Student: How can a small protein grip a site that combines a strand's polar backbone with greasy side chains on neighbouring helices? That is the problem posed by this DUF4157 domain-containing protein from Synechococcales.

Target: MLMGGWNREQAVVFLCAASIRAQEMDQEEILRHELIHVIQDLHQGALLPEPLFTILARETIPSGEVMMVIASGDDANRELECRLLTRMLSTPVVAQWLTESAAKNRQGVVIPVALAPKNP

Starting minibinder: NLEIFEFKKSDGGYVFVIIVDSPKSSRKAKRMGKVAKKFAKEHEGKDITEEEFEELKEKIQEILDSDD

Here is the predicted structure of the unmutated complex.
């Protein structure tokens, strides 16, 4: 069973808490990963400029993981950028970034603090 | 076990985060997403009241609790 995902068509991020616990993964890390994909879609382009992205990705993401992402055949740079930012940023920072990216007008959306601390 | 959070985009659209223990099936997960999408479309360019948000949560909970 999948742990979660970002569905562009439905505009929904799903998280499956039982699957995340069974895989012994961090729910906040999974959440950040999906929220960064939302941010990427909102910006319609790379969030990090070159050569900064390449340098940071090589220093931060294990080489085996980089190879796995490239082998998947999808947009590898998009996925590597997402994994890099997931490692570098906190959940509150990502949530704030999404809110600022989503609203140039007055925002009506806030990620509650309870989302972050309820599921350590 | 059900948590739902909303983000209002600058174009008036919404993004929802749905956290469940288990969707119980891929069909139920798809149904929950369709309900959220319909709700987002109905509220495009509008604020969602607390009562309306609770209605969304109830509908999604009903899908989780259904026999299929």
């Amino acid at each position: 069973m999948l742990m979660g995902g970002w569905n562009r068509e439905q505009a929904v991020v799903f998280l499956c808490a039982a699957s995340i616990r069974a895989q012994e993964m961090d729910q906040e890390e999974i959440l950040r990963h999906e929220l960064i994909h939302v941010i990427q879609d909102l910006h319609q382009g790379a969030l990090l400029p070159e050569p900064l992205f390449t340098i940071l990705a090589r220093e931060t993401i294990p080489s085996g993981e980089v190879m796995m992402v490239i082998a998947s055949g999808d947009d590898a740079n998009r996925e590597l950028e997402c994994r890099l930012l997931t490692r570098m940023l906190s959940t509150p920072v990502v949530a704030q970034w999404l809110t600022e990216s989503a609203a140039k007008n007055r925002q009506g959306v806030v990620i509650p603090v309870a989302l972050a601390p309820k599921n350590p | 076990n059900l948590e739902i959070f909303e983000f209002k985009k600058s174009d008036g659209g919404y993004v929802f985060v749905i956290i469940v223990d288990s969707p119980k099936s891929s069909r139920k997960a798809k149904r929950m997403g369709k309900v959220a999408k319909k709700f987002a479309k109905e509220h495009e360019g509008k604020d969602i009241t607390e009562e309306e948000f609770e209605e969304l949560k109830e509908k999604i909970q009903e899908i989780l609790d259904s026999d299929d």

Tutor: This design hydrogen-bonds its second strand to the target's backbone from A11 to A18, with side chains resting on either side. All structures and outcomes here are predictions, not measurements. Each mutant carries swaps in the binder and is compared with the parent, the best design so far.

Student: Binder I19, on that second strand, rests against target L15. How does I19F compare with the parent?

Tutor: It is predicted to bind far worse, with no reliable placement on the target. The rigid aromatic ring may fit poorly here.

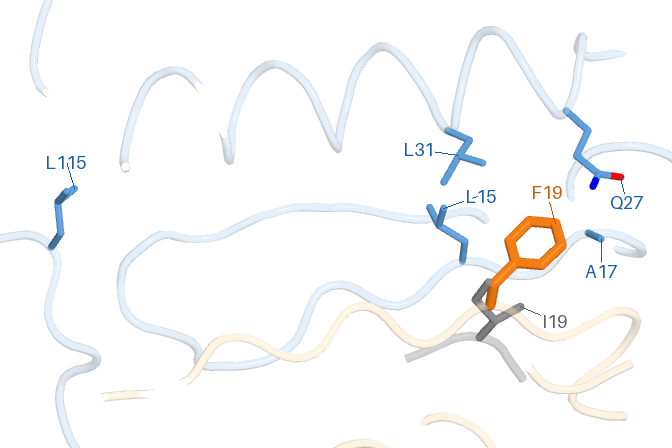
I19F near target L15, Q27 and L31, with the old side chain gray, the new one orange and target residues blue. Only one of the repeated predictions is pictured each time, with dashes for its possible hydrogen bonds; the discussion ignores those that don't recur across predictions.

Student: Binder K8 has no steady contact, while V20 pairs with the backbone of target L15 and A17. Would K8Y with V20Y hurt?

Tutor: Yes, predicted binding falls sharply, and the docking becomes uncertain. A bulky tyrosine could disturb the pairing, but either swap may be responsible.

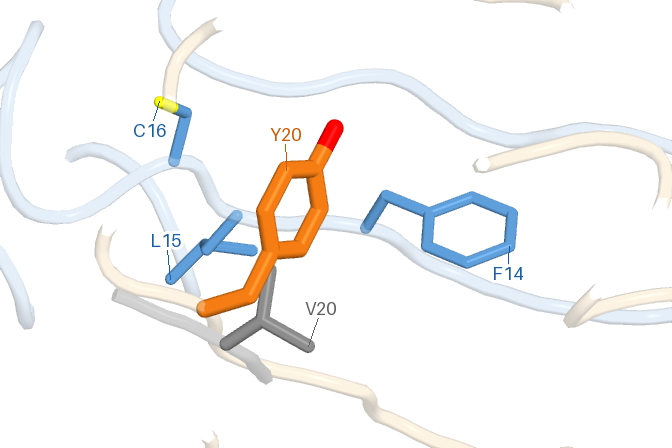
V20Y beside target F14, L15 and C16.

Student: Binder E3 has no lasting contact, and V17 touches target V13 and L31. Do E3S and V17Y weaken or strengthen binding?

Tutor: They weaken it greatly in the prediction, leaving no dependable arrangement. I suspect tyrosine crowds valine's hydrophobic spot, though it isn't tested alone.

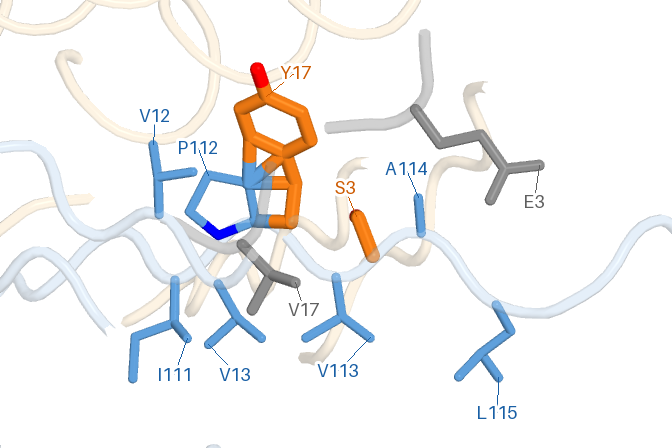
V17Y and E3S, with target V12, V13 and I111 to L115.

Student: How does K8E compare, reversing a charge that has no steady partner?

Tutor: Predicted binding is worse. E8 finds no partner either, and binder P23 loses target M1. The contacts offer no clear explanation.

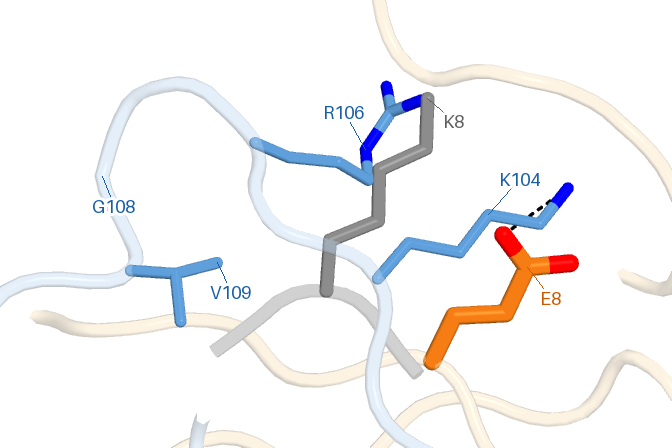
K8E near target K104, R106 and V109.

Student: Binder E6 makes no regular contact, and F7, on the first strand, leans on target L98. Are E6R and F7L likely to hurt?

Tutor: Yes, they are expected to. L7 still reaches target L98, and R6 gains nothing. Leucine may cover the helix less fully, or the charge reversal may matter.

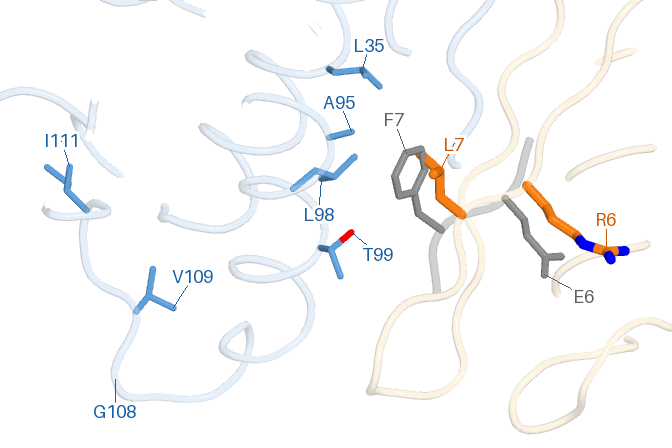
F7L and E6R, with target L35, A95, L98 and V109.

Student: Binder V15 touches target W6. Does V15M, with F7L again altering the contact to target L98, weaken or strengthen binding?

Tutor: Modelled binding is much weaker, with no trustworthy docking. Methionine lacks valine's strand-favoring branch, which might matter, but the swaps' effects can't be separated.

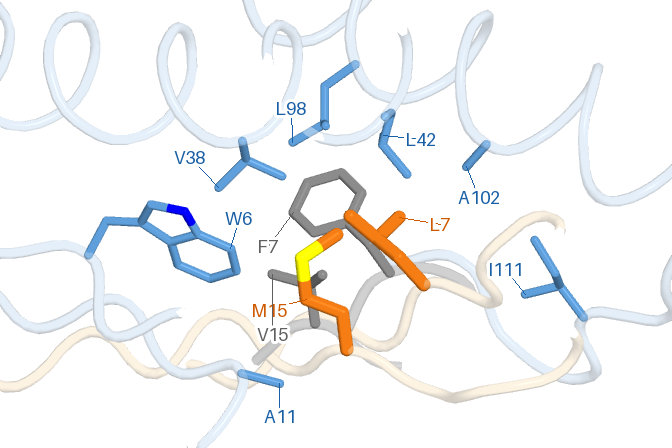
F7L and V15M, with target W6, V38, L42 and L98.

Student: Binder F5, on the first strand, has no steady target contact. How does F5I compare?

Tutor: It is predicted to bind better and becomes the parent. I5 makes no steady contact either, but binder S10 gains hydrogen bonds to the backbone of target T99 and S101. Binder K9, S10 and P23 let go of target A102, A103 and M1, respectively. Isoleucine suits strands and may help indirectly by repositioning the following loop.

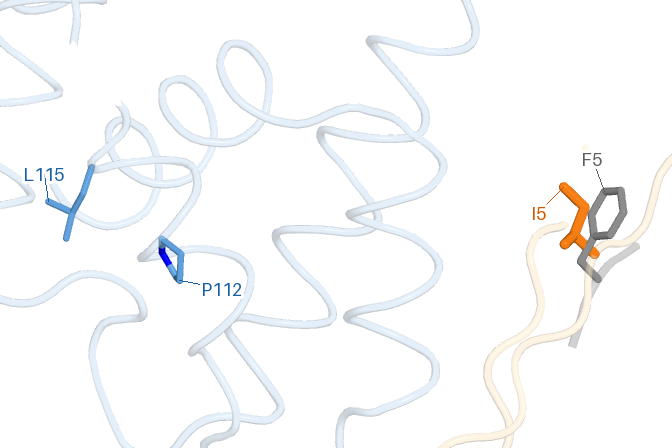
F5I near target P112 and L115.

Student: Would I19T, at the contact with target L15, hurt?

Tutor: Yes, badly, according to the prediction, which finds no convincing placement. Threonine keeps the branch but offers less hydrophobic surface, which may matter in this parent.

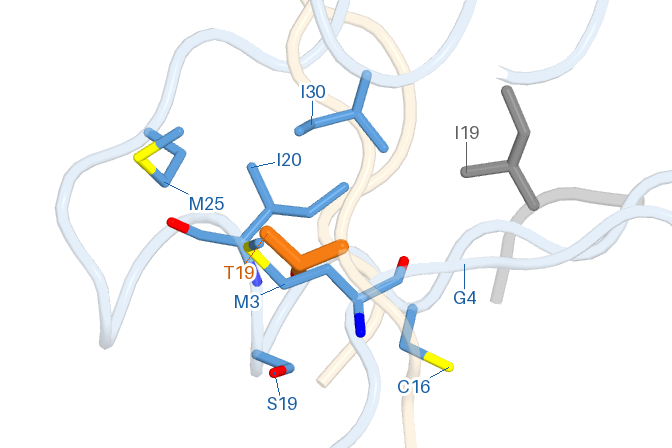
I19T laid onto the earlier design's pose, with target C16, S19, I20 and M25.

Student: Neither binder E6 nor S26, in the first helix, holds the target. Do E6A and S26D weaken or strengthen binding?

Tutor: They strengthen predicted binding, and both join F5I in the parent. Neither new residue makes a steady contact, so the interface doesn't explain it. Aspartate can stabilize the start of a helix, but I can't credit either swap alone.

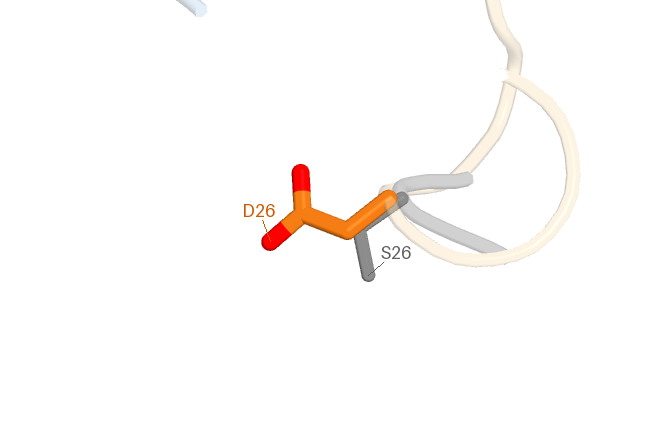
S26D, with no target residue close enough to draw.

Student: Binder I19 rests on target L15, and loop residue T49 has no steady contact. How does I19T with T49S compare?

Tutor: Predicted binding is comparable, so the parent stays. T19 retains target L15, binder V17 now reaches it too, and S49 remains unengaged. Threonine's effect seems to depend on context, whether from the newer parent or T49S.

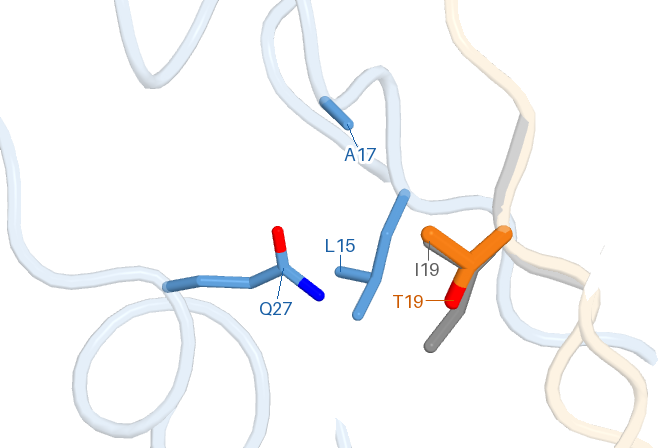
I19T beside target L15, A17 and Q27.

Student: Binder D21 bonds to the backbone of target A18 and forms a salt bridge with target R21. Is D21G likely to hurt?

Tutor: Yes, the predicted loss is large. The backbone bond survives and binder V20 gains target C16, but the salt bridge disappears. That charge pair probably anchors the strand's end, and glycine may also loosen the loop.

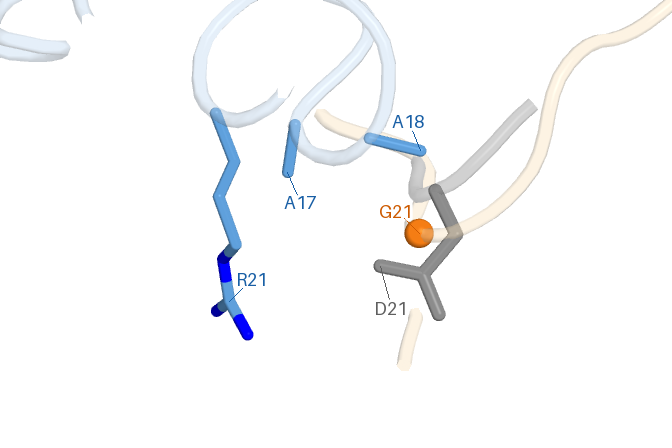
D21G beside target A17, A18 and R21.

Student: Does V15W, at the contact with target W6, weaken or strengthen binding when combined with D21G at the salt bridge?

Tutor: The pair is predicted to weaken it severely, and no clear docking emerges. D21G alone is already costly, so this says little about tryptophan.

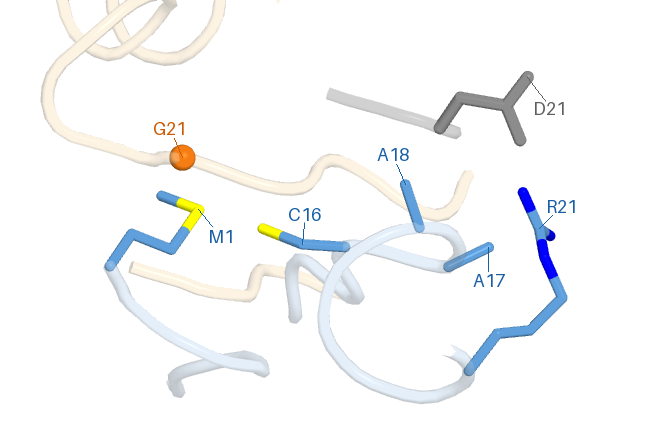
D21G laid onto the earlier design's pose, with target C16, A18 and R21.

Student: Binder F16 pairs with the backbone of target A11 and V13, and V20 with that of target L15 and A17. How do F16L and V20I compare?

Tutor: Binding is computed to be worse, although those hydrogen bonds all persist. The contacts don't explain it; perhaps the original side chains support the strand better.

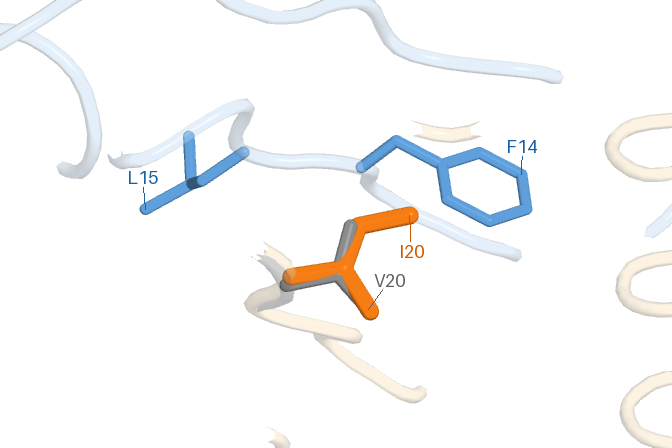
V20I beside target F14 and L15.

Student: Binder Y14 grazes target A11, and M32, in the first helix, lies against target F14. Would Y14Q with M32L hurt?

Tutor: Yes, predicted binding drops steeply, with no settled placement. Leucine may lack methionine's flexible reach, or losing tyrosine may unsettle the binder's fold.

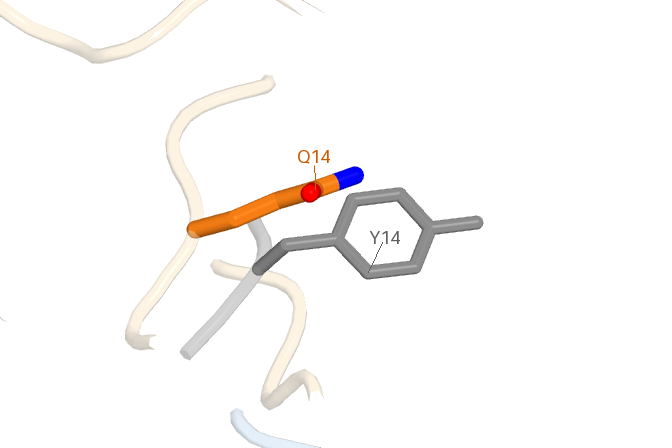
Y14Q, with no target residue close enough to draw.

Student: Back at binder I19, against target L15, does I19Q weaken or strengthen binding?

Tutor: It weakens predicted binding greatly. Yet Q19 keeps target L15 and hydrogen-bonds to target Q27, while binder V17 also reaches L15. The new bond may not repay the cost of sheltering a polar amide from water and losing a compact, branched side chain.

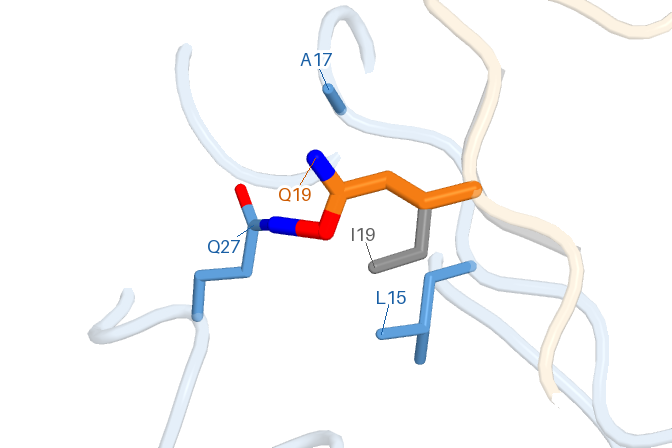
I19Q beside target L15, A17 and Q27.

Student: Binder D11 touches target A102, and M32 meets target F14. How do D11Y and M32A compare?

Tutor: They are predicted to bind far worse. Y11 only brushes target N105, and A32 hardly reaches target F14. Binder A29 now meets that ring and V15 gains target V38, apparently without compensating. Alanine may be too short, though D11Y could contribute.

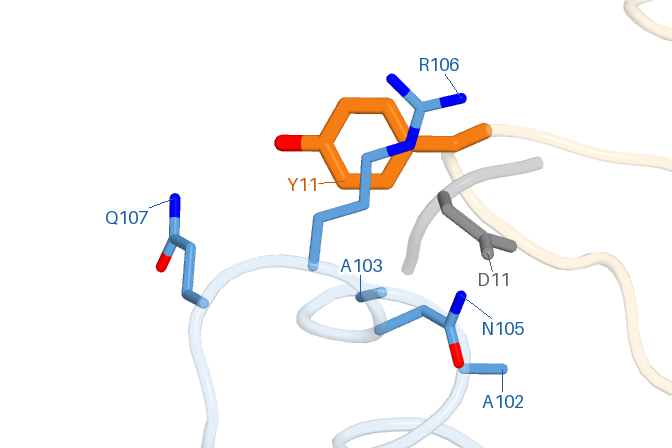
D11Y near target A102, N105 and R106.

Student: Binder F7 now sits against target L35, A95 and L98, while K8 skims target T99. Would F7L with K8L hurt?

Tutor: Yes, predicted binding is worse, and the binder shifts. L7 keeps target L35 and L98, trading A95 for T99 and L115, while L8 meets target A102. New hydrophobic contacts need not mean a better fit.

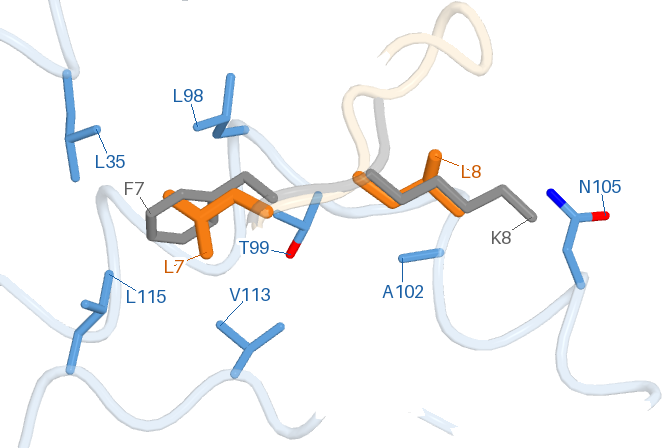
F7L and K8L, with the old binder laid onto the new pose, near target L35, L98, T99 and A102.

Student: Which design is best overall?

Tutor: The one carrying F5I, E6A and S26D. Its predicted binding is far better than the start's and its modelled interface is confident, although none of those positions steadily touches the target.

Final binder: NLEIIAFKKSDGGYVFVIIVDSPKSDRKAKRMGKVAKKFAKEHEGKDITEEEFEELKEKIQEILDSDD

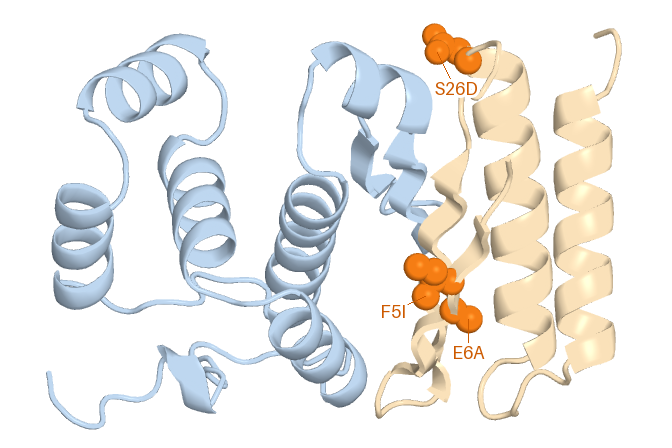
The final complex, with the target pale blue, the binder pale orange and changed side chains as orange spheres.

Student: So what does this target want?

Tutor: The predictions favor a strand whose F16, I18, V20 and D21 pair with the target's backbone, flanked by compact, branched side chains. Binder V15 meets target W6, V17 meets target V13 and L31, I18 meets target V12 and F14, and I19 meets target L15. They also favor an acid at binder position 21 facing target R21, and the best design's S10 holds the target's backbone from T99 to S101.

On evidence from paired swaps only, they favor keeping aromatic F7 against the target's helices and long, flexible M32 against target F14. They disfavor glycine at binder position 21, glutamate at 8, and phenylalanine or glutamine at 19, where threonine is tolerated in only one context. New aromatic bulk along the pairing strand also looks risky, while changes outside the direct contacts deserve exploring.